Mutating a minibinder against Gp37

The target was the Gp37 protein from Roseobacteraceae.

Target sequence: MPTKLKPTHLEKIEAGIVATLKEHLGSDCLIDLFPDRPGEFDMGKATKAVLVQYTGSTYAAPDGTRSGWQQRSPNFAIHLQLRTLGHTMRGTREVEQIRFALQAVRIEGAELRLVRDGIAEQDNDYWRYVIEVACTIPAVPRPQNAPAPLMTNFQIEGA

Starting binder sequence: GRTPKQRRRGDSFLRWTLRWRKRRAKRLLAEARASGDLSAANRRYMRALRREIRSLAAQIRAVP

Predicted structure:
Amino acid sequence: MPTKLKPTHLEKIEAGIVATLKEHLGSDCLIDLFPDRPGEFDMGKATKAVLVQYTGSTYAAPDGTRSGWQQRSPNFAIHLQLRTLGHTMRGTREVEQIRFALQAVRIEGAELRLVRDGIAEQDNDYWRYVIEVACTIPAVPRPQNAPAPLMTNFQIEGA
Amino acid sequence: GRTPKQRRRGDSFLRWTLRWRKRRAKRLLAEARASGDLSAANRRYMRALRREIRSLAAQIRAVP
């Protein structure tokens, strides 16, 4: 029976963001990773949903002093959906709560920073915001003490 | 099966998140244009962003 794979560093950061938000936000919030099937998402009875999504990374040019290493800045979108409850709901308190929970927090050796926030959409049922955060971690290449390229296999052995 | 209300809520959520992705891609494209970077790499990046924007627009139209 195959063993469950250990989470990668990026997955640990992602899960750590969720855990940190759960520590700082009330039990009335649905807090989770961004759903695999967004068209099937429903917050049910919850009045607030906070969903964490990895949105990609930027990479700096390789550091000439460390053999192909690059600085990597993964970015995460924190999707905030607030039920309007039939009245004006501003959401600024919830945005500030998220900022307060995440700014400068260290998760798995990475320090989070705020990138931007803003209202993304409002309709009769919901107020929606996105808070973007990032961190900087090293991207370390695979060990490459392999022989000269003539000894490198073709990729015919498959994946 | 999901109820009609659950389907509408899921469609609303999907449409929102697609719109946000499209807005983000447009911002990134604007930043890439404003950078003044004329390299082939930046031109390829901008072309990819334009394709993504078109794809997202089509996906948004396809949401019920």
């Amino acid at each position: 029976m195959p063993t469950k794979l250990k989470p990668t560093h990026l997955e640990k950061i992602e899960a750590g963001i969720v855990a940190t938000l759960k520590e700082h936000l009330g039990s009335d919030c649905l807090i989770d990773l961004f759903p695999d099937r967004p068209g099937e998402f429903d917050m049910g009875k919850a009045t607030k949903a906070v969903l964490v999504q990895y949105t990609g990374s930027t990479y700096a040019a390789p550091d000439g002093t460390r053999s192909g290493w690059q600085q990597r800045s993964p970015n995460f979108a924190i999707h905030l959906q607030l039920r309007t409850l039939g009245h004006t709901m501003r959401g600024t308190r919830e945005v500030e709560q998220i900022r307060f929970a995440l700014q400068a927090v260290r998760i798995e050796g990475a320090e989070l920073r705020l990138v931007r926030d803003g209202i993304a959409e409002q309709d009769n049922d919901y107020w929606r915001y996105v808070i973007e955060v990032a961190c900087t971690i090293p991207a370390v290449p695979r060990p490459q003490n392999a022989p000269a390229p003539l000894m490198t296999n073709f990729q015919i052995e498959g994946a | 099966g999901r109820t009609p209300k659950q389907r509408r809520r899921g469609d609303s959520f999907l449409r929102w998140t697609l719109r946000w992705r499209k807005r983000r891609a447009k911002r990134l494209l604007a930043e890439a244009r404003a950078s003044g970077d004329l390299s082939a790499a930046n031109r390829r990046y901008m072309r990819a962003l334009r394709r993504e924007i078109r794809s997202l627009a089509a996906q948004i139209r396809a949401v019920p």

All structures and effects described here were predicted by computation, and none was measured in an experiment.

Step 1. R9E+T17Y changed the binder's first helix. R9 had formed a salt bridge with target D42 while lying near the like-charged R83, and T17 had rested against target F34. The pair was predicted to be advantageous and became the incumbent. E9 reversed the charge pattern, pairing with R83 while sitting near D42, and hydrogen-bonded to target Y126. Y17 reached across target F34, P38, Q53 and H79 and hydrogen-bonded to Q53. The larger ring plausibly filled more of the interface, but this step alone could not apportion the credit.

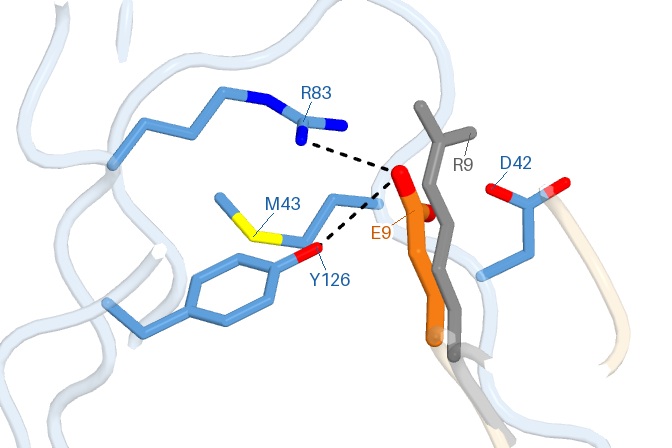
R9E with target D42, M43, R83 and Y126, showing the old side chain in gray, the new one in orange and target residues in blue. Dashes in these pictures mark polar contacts in a single prediction; only those that persist from model to model count as bonds in the text.

Step 2. R7K replaced a first-helix arginine that had no lasting contact with the target. Predicted affinity was essentially unchanged, and the incumbent stayed. Lysine kept the positive charge and likewise found no partner.

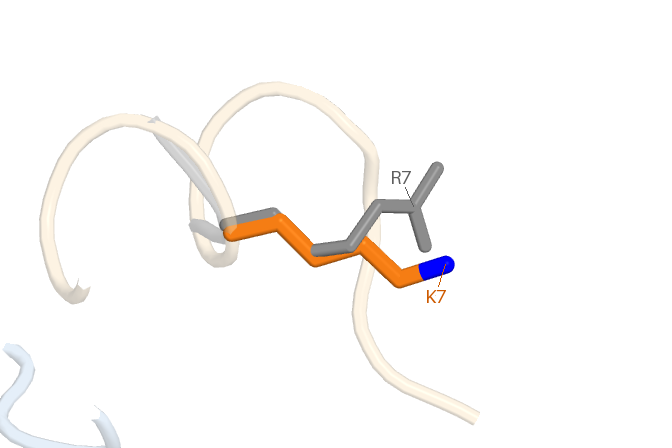
R7K, with no target residue close enough to be drawn.

Step 3. K5N+E31T altered a lysine near the like-charged target R83 and a glutamate that only grazed target R116. The mutations were computed to be neutral and were not kept. Neither new residue made a steady contact, and any relief of repulsion at R83 brought no visible net benefit.

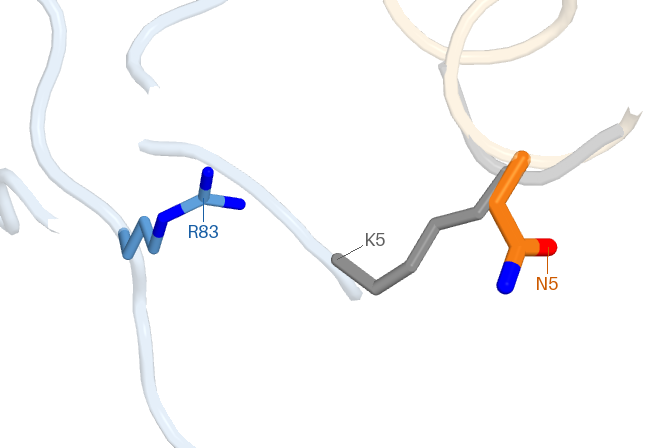
K5N beside target R83.

Step 4. In Q6Y+F13S, the glutamine had hydrogen-bonded to target D42, and the phenylalanine had nestled among target F34, P35, P38, F41 and L51. The pair was predicted to be severely damaging and was discarded. The binder could no longer be placed reliably, so no new contacts could be read. Removing a large ring from a hydrophobic patch was the likeliest cause, although Q6Y may have contributed.

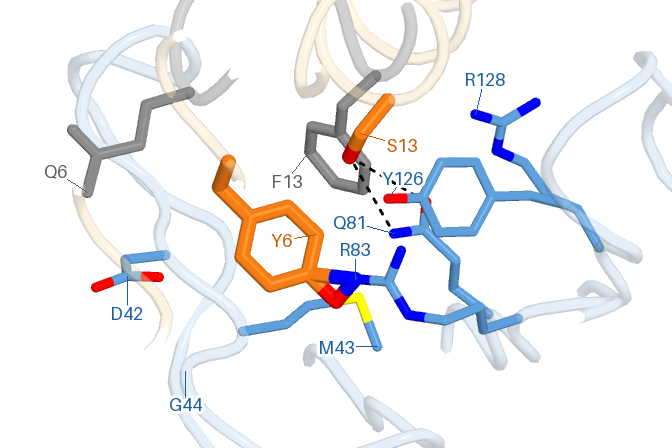
Q6Y+F13S with target residues including D42, Q81, R83 and R128.

Step 5. E9R restored the original arginine in place of the glutamate that bridged to target R83 and hydrogen-bonded to Y126. It was predicted to be tolerated, without a gain, so E9 stayed. R9 again paired with target D42 and lay near R83. Either charge thus met one attractive and one repulsive neighbor, which may explain the tie. Because Y17 was still present, this comparison pointed to T17Y as the main source of the first gain.

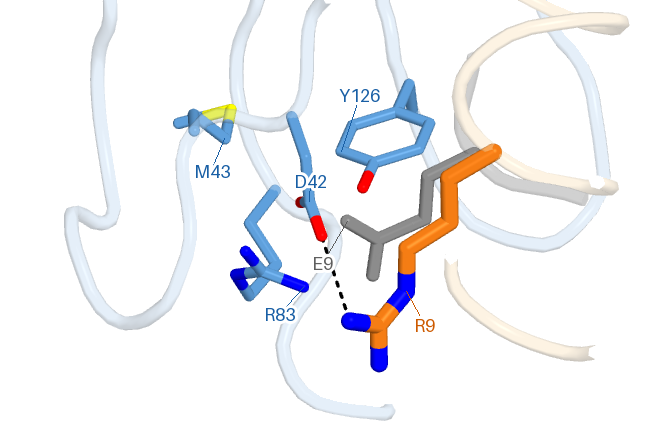
E9R with target D42, M43, R83 and Y126.

Step 6. S12K+F13Q replaced a serine that hydrogen-bonded to target D123 and R128, along with the phenylalanine in the hydrophobic patch. Predicted affinity fell sharply, and the incumbent held. K12 formed salt bridges with target D123 and D125, and Q13 hydrogen-bonded to target Q81. However, the ring's packing vanished, as did the bridge from binder E9 to target R83. The new polar contacts apparently could not make up for these losses, though neither mutation was tested alone.

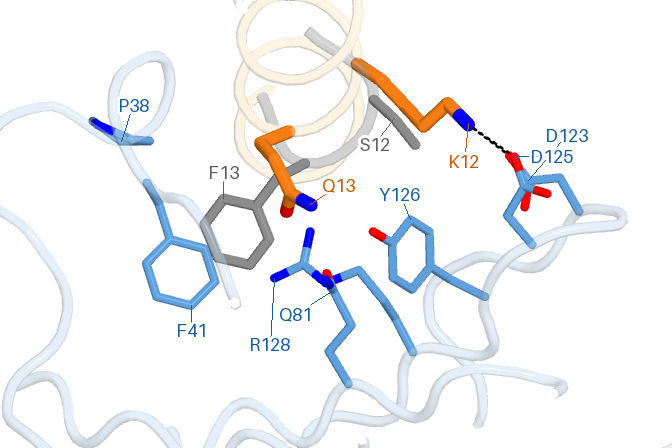
S12K+F13Q with target residues including P38, F41, Q81, D123 and D125.

Step 7. W20E changed a tryptophan that lay across A77, H79 and V130 on the target's strands. It was computed to be strongly unfavorable and was dropped. E20 touched only V130, and binder R24 lost its hydrogen bond to the backbone of target T55. A smaller, charged side chain probably could not cover this largely nonpolar surface, and the nearby target E132 may have repelled it.

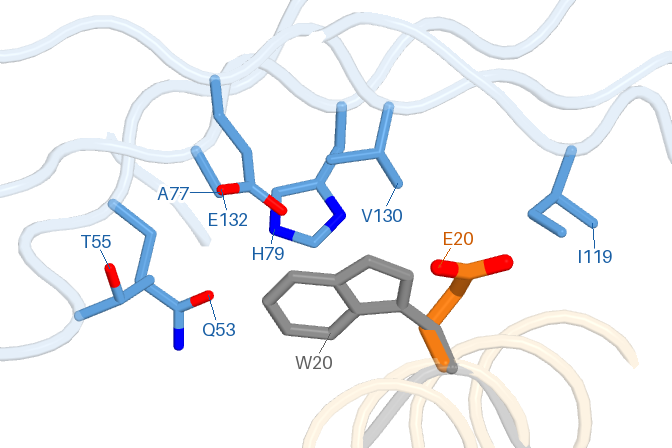
W20E with target residues including T55, A77, H79, V130 and E132.

Step 8. S12T+R24Y involved two hydrogen-bonding residues, the serine at target D123 and R128 and the arginine at the backbone of target T55. Predicted affinity held level, leaving the incumbent in place. T12 merely brushed the serine's partners, while Y24 packed against T55 and hydrogen-bonded to it. Either both mutations mattered little or their effects canceled.

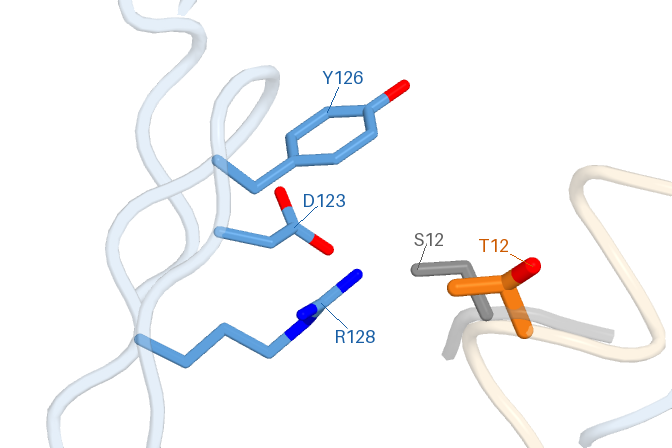
S12T with target D123, Y126 and R128.

Step 9. R23Q removed the charge from a first-helix residue with no steady target contact. The mutation was predicted to make no real difference and was not adopted. Glutamine found no partner either, suggesting that little depended on this side chain.

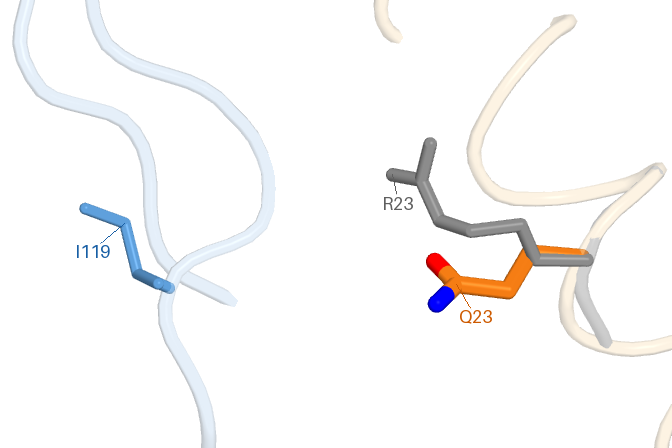
R23Q beside target I119.

Step 10. R19Y+R24V replaced two arginines, one salt-bridged to target E121 and the other hydrogen-bonded to the backbone of target T55. The pair was predicted to be tolerated but did not displace the incumbent. Neither new residue engaged the target, while binder E9 and R23 gained hydrogen bonds to the backbone of target M43 and I119, respectively. The arginines' contacts seemed dispensable, or at least replaceable.

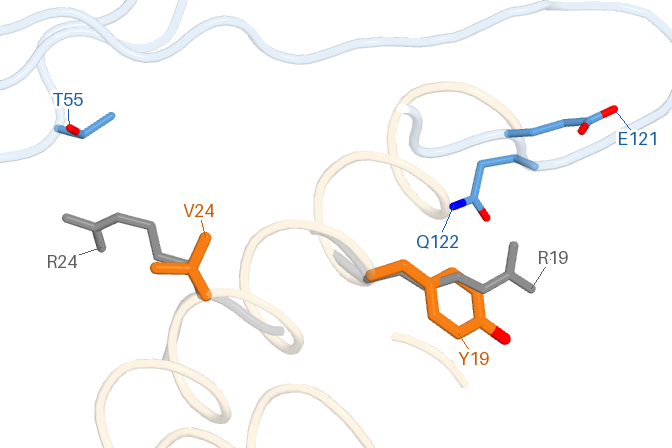
R19Y+R24V with target T55, E121 and Q122.

Step 11. Y17N exchanged the tyrosine that spanned target F34, P38, Q53 and H79. Predicted affinity fell, so Y17 remained. N17 touched only F34 and made no hydrogen bond to Q53, much like the original threonine. Binder W16 and W20 picked up packing on target Q81 and T55, evidently not enough to compensate. Both small polar residues probably lacked the reach to fill this site.

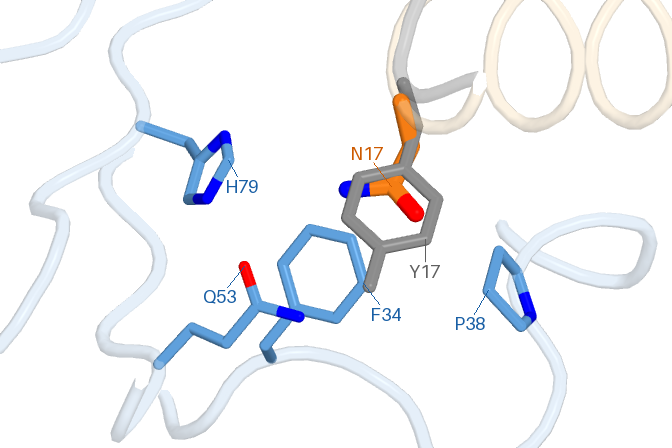
Y17N with target F34, P38, Q53 and H79.

Step 12. L14F+R19M changed a leucine resting on target P38 and G39 and the arginine paired with target E121. The computed effect was negligible, and neither mutation was carried forward. F14 covered the same two residues as leucine, so its added bulk seemed to offer nothing. M19 only skimmed E121, again suggesting that the salt bridge was optional.

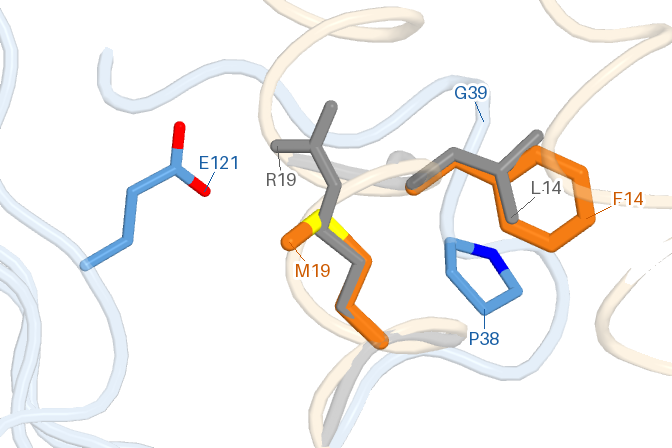
L14F+R19M with target P38, G39 and E121.

Step 13. W16Y swapped one aromatic residue for another where tryptophan had leaned on target E121 and R128. It was computed to be favorable and gave a new incumbent. Y16 kept both contacts and also packed against target H79, forming a hydrogen bond with it. Binder Y17 gave up its own contact with H79, and binder Q6 lost its bond to target D42. A smaller ring tipped with a hydroxyl probably suited this partly polar site better.

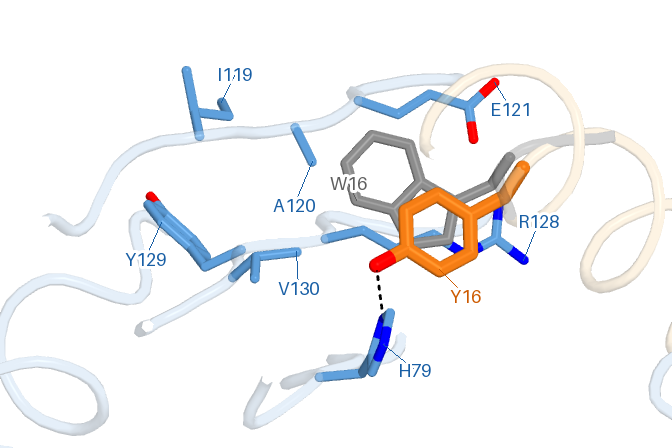
W16Y with target residues including H79, E121, R128 and V130.

Step 14. Y16F+E52L removed the hydroxyl from the tyrosine bonded to target H79 and replaced a second-helix glutamate that had no steady target contact. The pair was predicted to be damaging and was set aside. F16 packed on target A120, E121, R128 and V130 but lost H79, while L52 remained out of contact. This supported a role for the tyrosine's hydrogen bond, although an effect of E52L on the binder's fold could not be excluded.

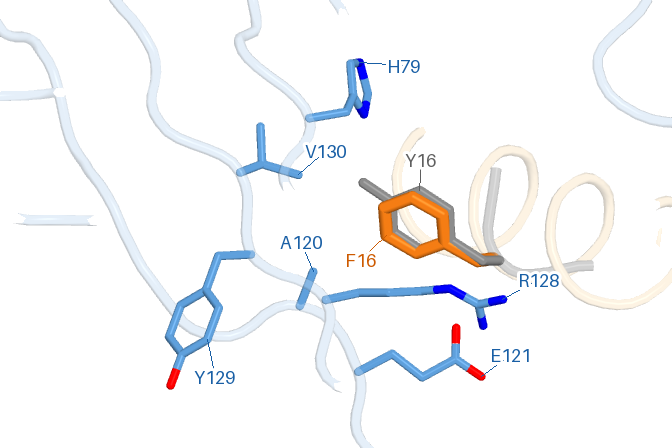
Y16F with target residues including H79, A120, E121, R128 and V130.

Step 15. D11Y+F13T altered an aspartate that grazed target G39 and the phenylalanine in the hydrophobic patch, which by now also touched target Q81. Predicted affinity fell, and the incumbent was retained. Y11 made no more contact than the aspartate had, and T13 kept only target P38 and F41. Lost packing was again the probable cause, though every replacement of F13 had come with a second mutation.

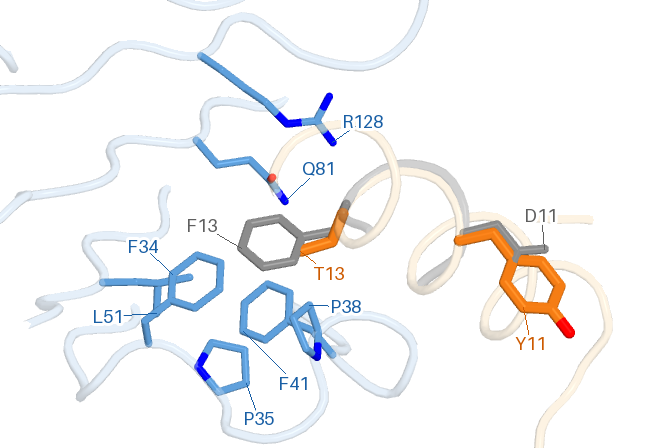
D11Y+F13T with target residues including F34, P35, P38, F41 and L51.

Step 16. R19A cut the arginine that bridged to target E121 back to a methyl group. It was predicted to be tolerated, with no improvement, so R19 stayed. A19 made no steady contact. With no second mutation to mask a loss, this was the clearest sign that the salt bridge added little.

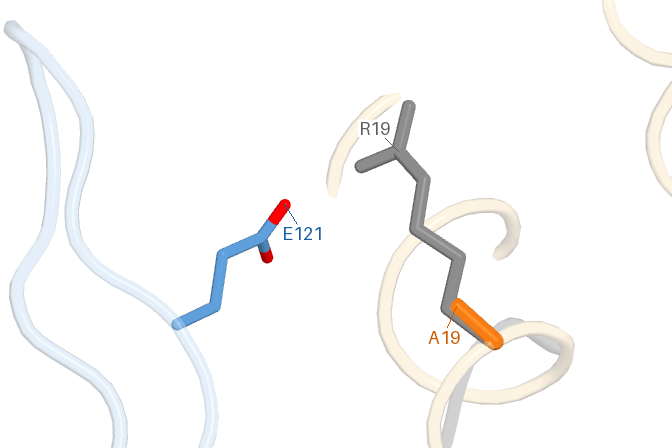
R19A beside target E121.

The best design was the incumbent from step 13, carrying R9E+W16Y+T17Y. It was computed to be far more favorable than the starting binder, and its interface was predicted with confidence.

Final binder sequence: GRTPKQRREGDSFLRYYLRWRKRRAKRLLAEARASGDLSAANRRYMRALRREIRSLAAQIRAVP

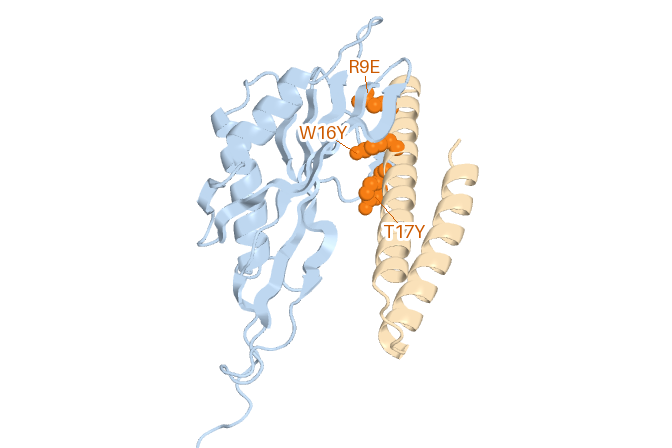
The final complex, with the target in pale blue, the binder in pale orange and side chains that differ from the start as orange spheres.

For this target, the predictions favored four aromatic residues along one face of the binder's first helix. Position 13 did best with phenylalanine against the target's hydrophobic F34, P35, P38, F41 and L51. Position 20 favored tryptophan over glutamate for covering target A77, H79 and V130. Between them, tyrosines combined packing with hydrogen bonds, from position 16 to target H79 and from position 17 to target Q53.

The surrounding binder positions were more forgiving. Position 9 accepted either charge between target D42 and R83, position 14 took leucine or phenylalanine, and positions 19 and 24 did not need arginine. Mutations with little or no target contact brought no predicted gain. The changes to avoid were smaller polar or charged residues at positions 13, 17 and 20, and probably the loss of the hydroxyl at position 16.